The target was a PsbP C-terminal domain-containing protein from Acidobacteriota, possibly a single domain of the full protein. Its binding site spanned a sheet of polar and aromatic residues, bordered by helices and tyrosine-bearing loops.

Target sequence: MKTIKTIASISLIAVLFLCANPGNAYAQKQLSIDFPEIDGWEQGEITTYPKAELGYSVQYKSRTGGNVTIYVYNGGRKLIADGIEDKNVKNEIKQAGEDIKSYGEQGYYDNVKLVKSESLVLGGDDGTTKSLYSLFSFKIRGTEVDSEIYLFGYKNNFIKIRATRRKGEVGETNQAMVNLLTEIGRVFAH

Starting minibinder, 64 residues: QSFFSEEDFRAFFRFLRNSRDDLPPEDRELLDDLTASQIQFLATFRDAMDERFGDDDDDDFLFF

Here is the predicted structure of the unmutated complex.
């Protein structure tokens, strides 16, 4: 009698304790990344979004190279493998592209076109960090732009790089972008 | 499809320049009512819109 009651009481407490903590203790903290000073680019302050699954972003701005935003977030995914082969990574760049198309459908952009979708190495042949890549072309207020999405997994996070530039800007803009992507790629090198 | 009010855009772009805790209560409530998808949408739009329109981009409200 006493032993049966003791066992039942312990089991009830253990069950309530387990039920009371079903994964809440696993809320993921933001991945801290030291983004470098990069010649030709002004680094902005970190923006921490008010939803935990959106993590944070940092911007780099150039007078001639455009505006680049780097996002670090998990989107509510529990596991994101490093690199470009994870299905979550492939789905996330597709969703980012669908958001751009949605801006076109809502009239914020004109003539939205997916120009290419591929994988590449950040900064080109000298880099080691692989990324998925999408290039969109569209107009904003009569200005034609190229808008780029780079996306890969890193330490259970998406790393998404958004870069928008006026179409047909000359070689200095291209070199500044290559320098930025090379230095950012080094941050995520193993 | 969701369209955002001018007040939603204002609250978000003020958040980008300030912290959430520094916002007026009205703007903070608007920001807090946005879903993660809505915030991603606004952030992606910002990425295309705040460059090139000034040397000083502190007060660049593209919608006002």
């Amino acid at each position: 009698m006493k032993t049966i009651k003791t066992i039942a009481s312990i089991s009830l407490i253990a069950v309530l304790f387990l039920c009371a903590n079903p994964g809440n203790a696993y809320a993921q903290k933001q991945l801290s990344i030291d983004f470098p000073e990069i010649d030709g680019w002004e680094q902005g302050e970190i923006t921490t979004y008010p939803k935990a699954e959106l993590g944070y972003s940092v911007q780099y701005k150039s007078r001639t190279g455009g505006n680049v935003t780097i996002y670090v977030y998990n989107g509510g995914r529990k596991l994101i493998a490093d690199g470009i082969e994870d299905k979550n990574v492939k789905n996330e760049i597709k969703q980012a592209g669908e958001d751009i198309k949605s801006y076109g459908e809502q009239g914020y952009y004109d003539n939205v076109k997916l120009v290419k979708s591929e994988s590449l190495v950040l900064g080109g042949d000298d880099g080691t960090t692989k990324s998925l890549y999408s290039l969109f072309s569209f107009k904003i207020r009569g200005t034609e732009v190229d808008s780029e999405i780079y996306l890969f997994g890193y330490k259970n996070n998406f790393i998404k790089i958004r870069a928008t530039r006026r179409k047909g800007e000359v070689g200095e803009t291209n070199q500044a972008m290559v320098n930025l992507l090379t230095e950012i790629g080094r941050v995520f090198a193993h | 499809q969701s369209f955002f009010s001018e007040e939603d855009f204002r609250a978000f772009f003020r958040f980008l320049r300030n912290s959430r805790d520094d916002l007026p209560p009205e703007d903070r409530e608007l920001l807090d009512d946005l879903t993660a998808s809505q915030i991603q949408f606004l952030a992606t739009f910002r990425d295309a819109m705040d460059e090139r329109f000034g040397d000083d981009d502190d007060d660049d409200f593209l919608f006002f």

All structures and outcomes described here were computational predictions, not experimental measurements. Each design was made by replacing binder residues in the template, the best design up to that point, and was compared with it. The starting binder was the first template.

## Design 1

L31R/D32N/D50E ranked lower. In the template, binder L31 in helix 2 rested on target P50, the backbone of binder D32 hydrogen-bonded to target K51, and binder D50 in helix 3 bonded to target N67. The variant could not be placed reliably, and the loss could not be assigned to any one replacement.

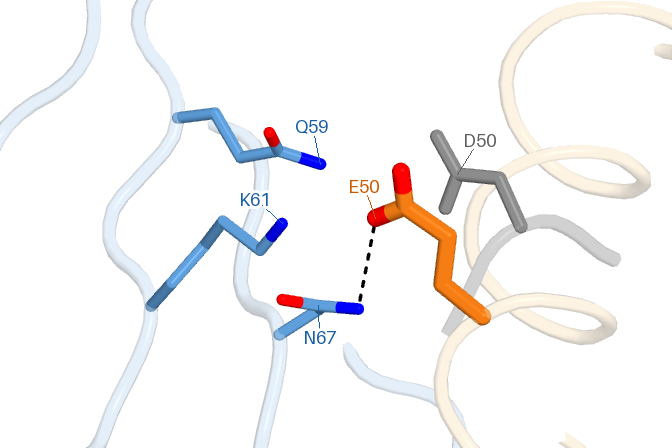
D50E near target Q59, K61 and N67, with the old side chain gray, the new one orange and target residues blue. Throughout, dashed lines are the polar contacts of just the one model drawn; a bond that most other predictions lack is treated as absent in the text.

## Design 2

F45G/R46N/R52E was predicted to impair binding severely. In helix 3, F45 had lain against target Y108 and Y109, R46 had hydrogen-bonded to target Y49 and Y71, and R52 had grazed target R166. No dependable pose emerged. Glycine removed an aromatic ring and tends to destabilize helices, a plausible but unisolated cause.

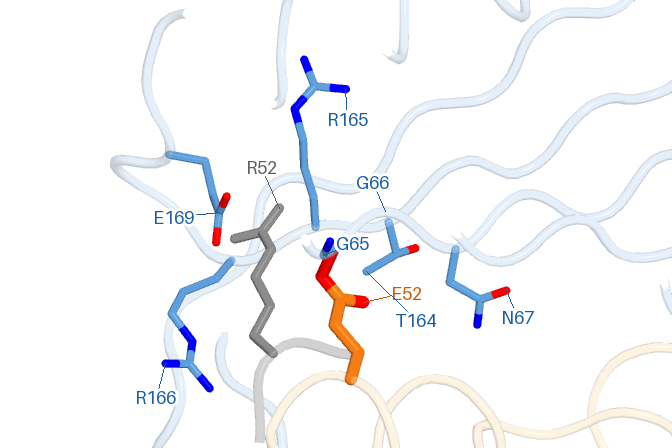
R52E with target N67, T164, R165, R166 and E169.

## Design 3

T44S ranked far higher and became the template. In helix 3, threonine had leaned on target Y103, whereas serine hydrogen-bonded to target R162. Binder Q40 gained a bond to target E92, and F41 left target Y108 for D99 and S102, while binder A43 lost contact with target Y49 and its backbone bond to Y71. Removing a methyl group may have let the helix settle differently.

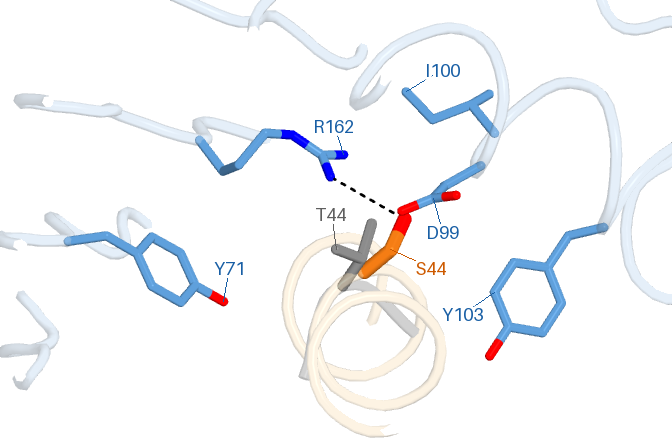
T44S among target Y71, D99, I100, Y103 and R162.

## Design 4

D50W left the ranking essentially unchanged and was not kept. Aspartate had only brushed target G66 and N67, while tryptophan spread across T143, V145, T164, R165 and R166. Binder F53 lost its contacts with T143 and V145, so one aromatic ring may simply have taken over from another.

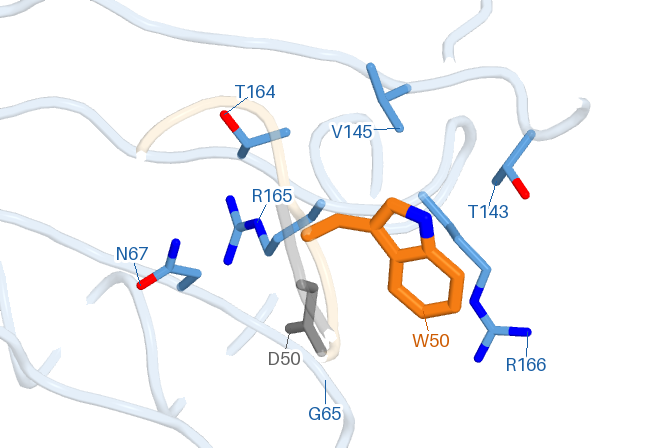
D50W beside target N67, T143, V145, T164, R165 and R166.

## Design 5

L31V was predicted to impair binding. Unlike leucine, valine held no lasting contact with target P50, probably because it was too short. The binder shifted, its F3 reaching target Q106 and its F12 leaving target Y49.

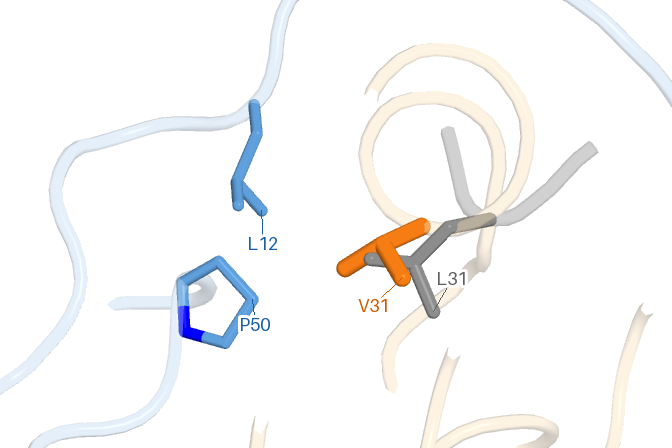
L31V with target L12 and P50.

## Design 6

N18D/F41L/E51A was predicted to improve binding, and all three replacements entered the template. Position 18 in helix 1 made no steady target contact before or after. In helix 3, L41 kept the contacts with target D99 and Y103 but not S102. Binder E51 had lacked a stable partner, whereas alanine nestled against target V145, T164 and R165, suggesting that a small side chain fitted there.

Binder S2 also gained a hydrogen bond to target Y108, and F3 met target S102 and Y103, although binder R46 lost its bonds to target Y49 and Y71. The individual contributions were not separated.

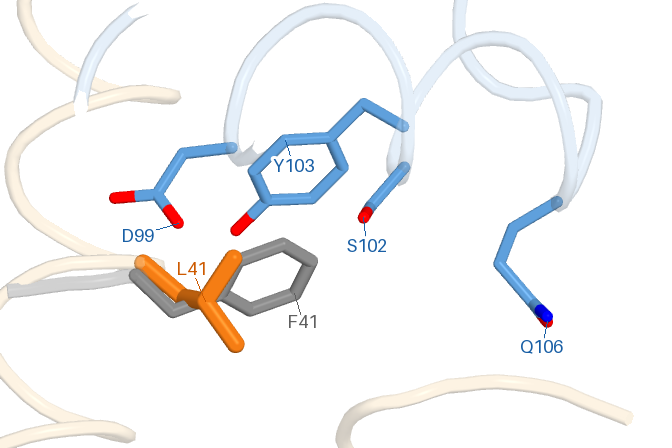
F41L next to target D99, S102, Y103 and Q106.

## Design 7

L31E ranked far lower. Leucine had covered the nonpolar ring of target P50, and with glutamate the complex had no credible pose. A carboxylate, costly to strip of water, probably suited this surface poorly.

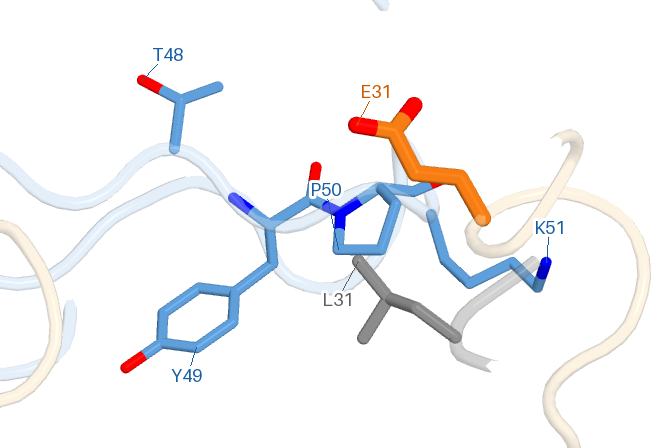
L31E overlaid on the template's pose, with target T48, Y49, P50 and K51.

## Design 8

F15Y/L31I/R52Q ranked about level with the template, which was retained. In helix 1, F15 had touched target T47, Y49 and P50. Tyrosine kept P50 and hydrogen-bonded to the backbone of target T48, and binder I31 also preserved contact with P50. Q52 removed a positive charge near target R141 and bonded to T143 and the I140 backbone. These gains may have been offset as binder F12 left target Y49, and binder D32 and L34 lost their backbone bonds to target K51.

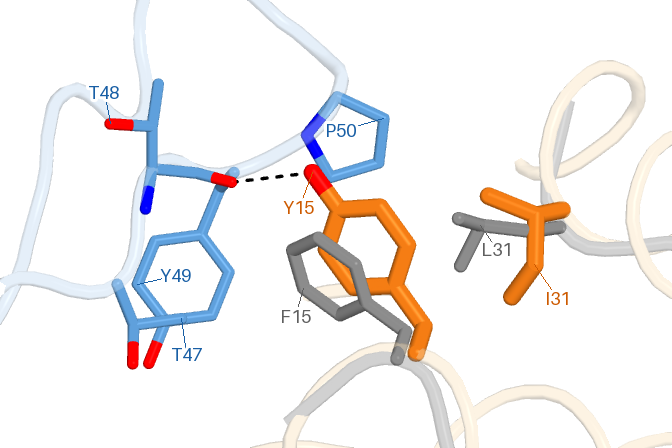
F15Y and L31I around target T47, T48, Y49 and P50.

## Design 9

For F15L, the prediction was weaker binding. Leucine kept target P50 but lost T47 and Y49. Binder L31 also came away from P50, and R46 lost a bond to target Q59. An aromatic ring seemed to cover this target loop better and to support neighboring contacts.

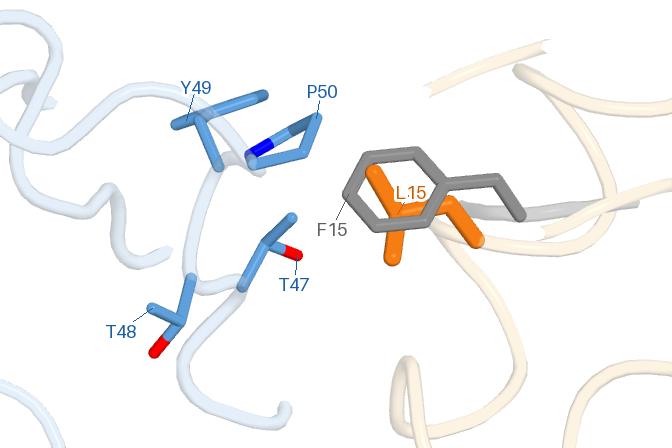
L15 in place of F15, beside target T47, T48, Y49 and P50.

## Design 10

L62F made no appreciable difference to the ranking and was set aside. In the binder's C-terminal tail, L62 had formed a backbone hydrogen bond to target R141. Phenylalanine made no persistent contact and the pose moved, suggesting that this bond mattered little.

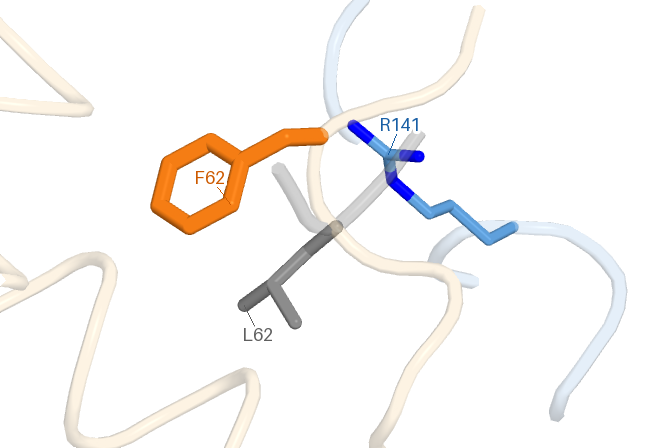
L62F near target R141.

## Design 11

A steep fall in rank followed F12L/A36E/R52Q. Binder L12 lost the contact with target Y49. In helix 3, A36 had fitted against target K51, E53 and L54, whereas glutamate kept L54 but brought a negative charge close to E53. Q52 hydrogen-bonded to target T143. The binder moved, and its S2 and F3 lost contacts. Because R52Q had appeared in design 8 without a net penalty, charge repulsion or the missing ring was the likelier cause.

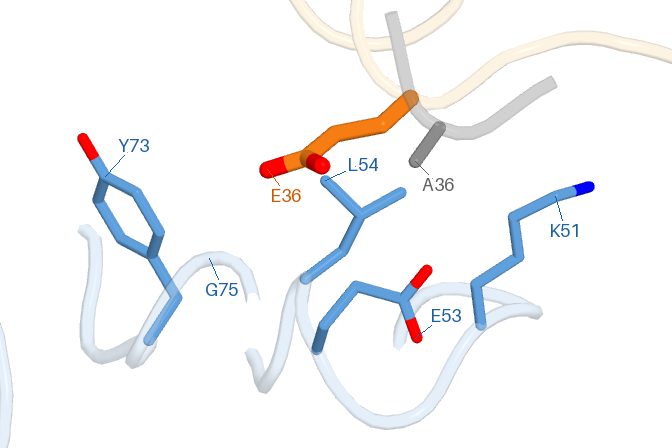
A36E among target K51, E53, L54 and Y73.

## Design 12

Q40N/F53M/L62Y ranked much like the template and was not adopted. Binder Q40 had contacted target L54 and hydrogen-bonded to E92, but the shorter asparagine only skimmed L54 and D99. M53 lost a faint contact with target N67, and Y62 lost the backbone bond to target R141. None of these interactions appeared essential.

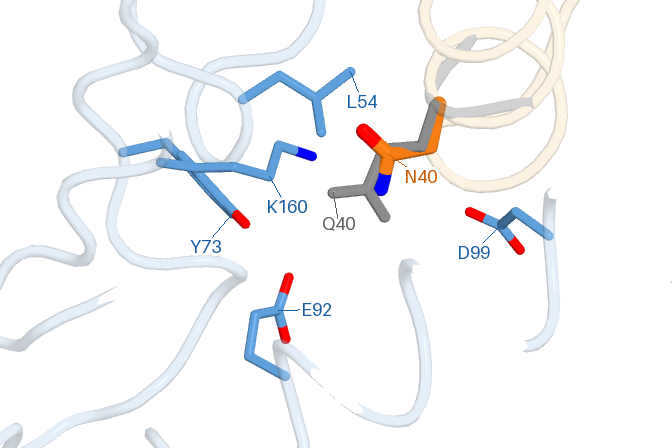
Q40N with target L54, Y73, E92, D99 and K160.

## Design 13

A36G was predicted to leave binding about the same, and alanine stayed. Glycine made only slight contact with target K51, E53 and L54, while binder A51 gained a backbone bond to target R166. The methyl group at position 36 appeared dispensable.

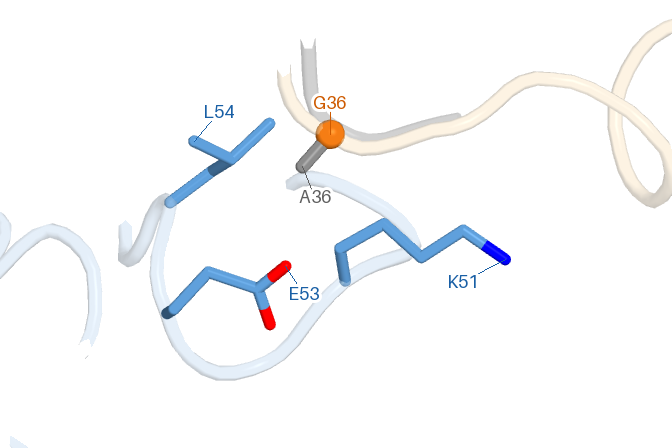
A36G facing target K51, E53 and L54.

## Design 14

D47K was predicted to impair binding sharply. From helix 3, D47 had formed a salt bridge with target R162, a hydrogen bond to Y71 and a backbone bond to T164. The lysine variant could not be positioned with confidence. Reversing the charge presumably turned attraction to R162 into repulsion.

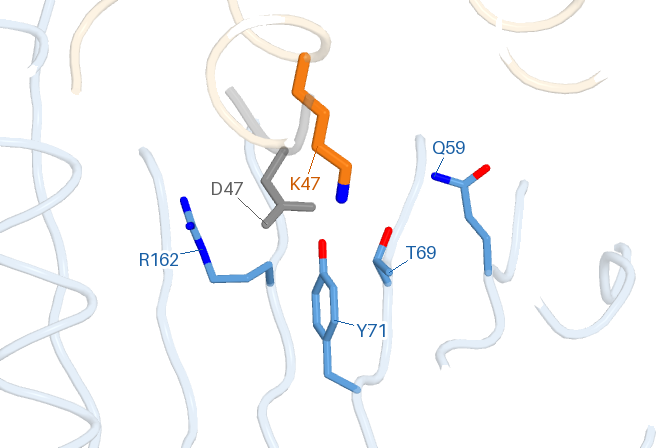
D47K overlaid on the template's pose, with target Q59, T69, Y71 and R162.

## Design 15

F9M/L31K/R52N ranked far below the template. In helix 1, M9 kept the contact with target Y108 and added Y103. Binder K31 scarcely reached target P50, and N52 gave up close contact with target R141 and T143. The pose changed, and binder F12 and F15 both left target Y49. New contacts, including a salt bridge from binder E6 to target R141, did not compensate. The result matched other losses with a charge at position 31, though L31K was not isolated.

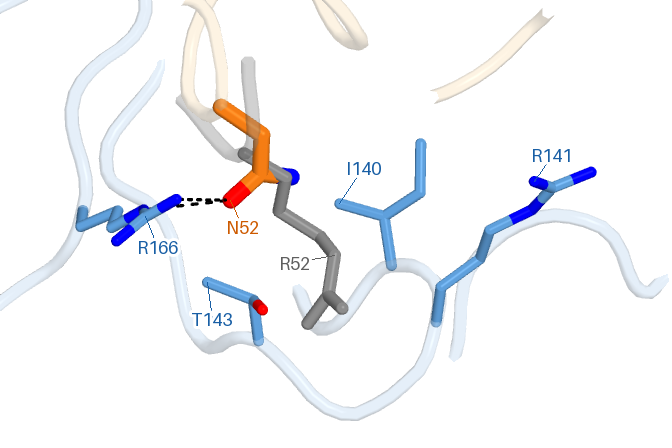
R52N near target I140, R141, T143 and R166.

## Design 16

With D50Q the ranking held steady, and the template was kept. Glutamine preserved the contact with target N67 and added hydrogen bonds to Q59 and T69. Binder R46 switched from target Q59 to Y49 and Y71, while binder F45 left target I140 and A51 left V145. The exchanges apparently balanced.

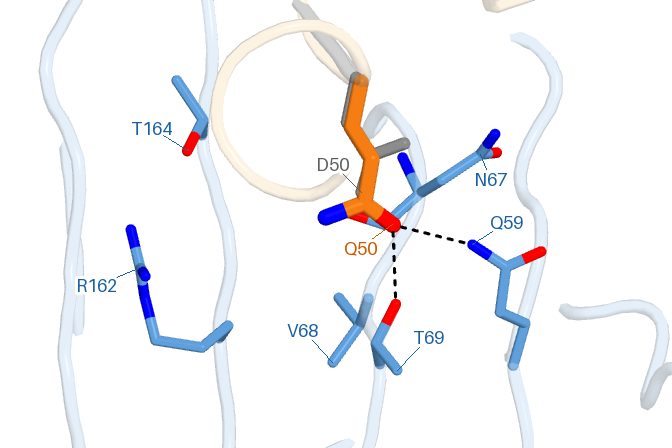
D50Q beside target Q59, N67, T69, R162 and T164.

## Final design and target preferences

The best design overall was design 6, carrying N18D/F41L/T44S/E51A. It ranked far higher than the starting binder and had a confidently predicted interface.

Final sequence: QSFFSEEDFRAFFRFLRDSRDDLPPEDRELLDDLTASQIQLLASFRDAMDARFGDDDDDDFLFF

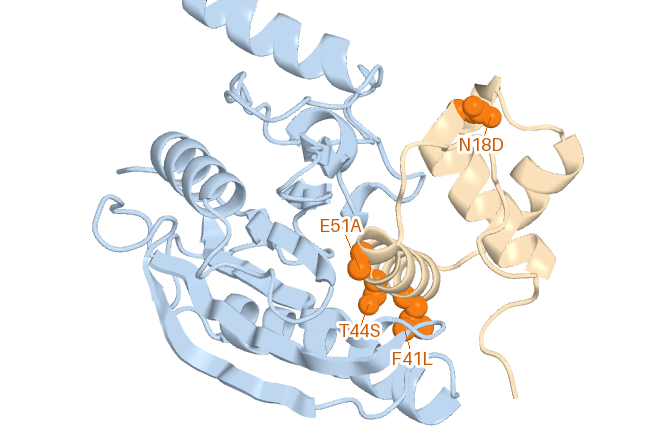
The final complex, with the target pale blue, the binder pale orange and side chains that differ from the start as orange spheres.

The predictions favored an aspartate at binder position 47, paired with target R162 and Y71, and hydrophobic cover for target Y49 and P50. That cover came from aromatic rings at binder positions 12 and 15 and leucine at 31, where isoleucine was tolerated in combination. Binder F45 and A48 provided further nonpolar contact around target Y109, though neither was tested alone.

Serine was strongly favored over threonine at position 44, although its bond to target R162 did not persist in the final model. L41 and A51 were favored as part of a set with D18. Position 36 accepted alanine or glycine, and positions 50 and 62 accepted several side chains without gain.

The predictions argued against lysine at position 47, valine or a charged residue at 31, and leucine at 15. Less certainly, because they came with other replacements, they also disfavored losing the ring at 12 or 45 and placing an acid at 36, next to target E53.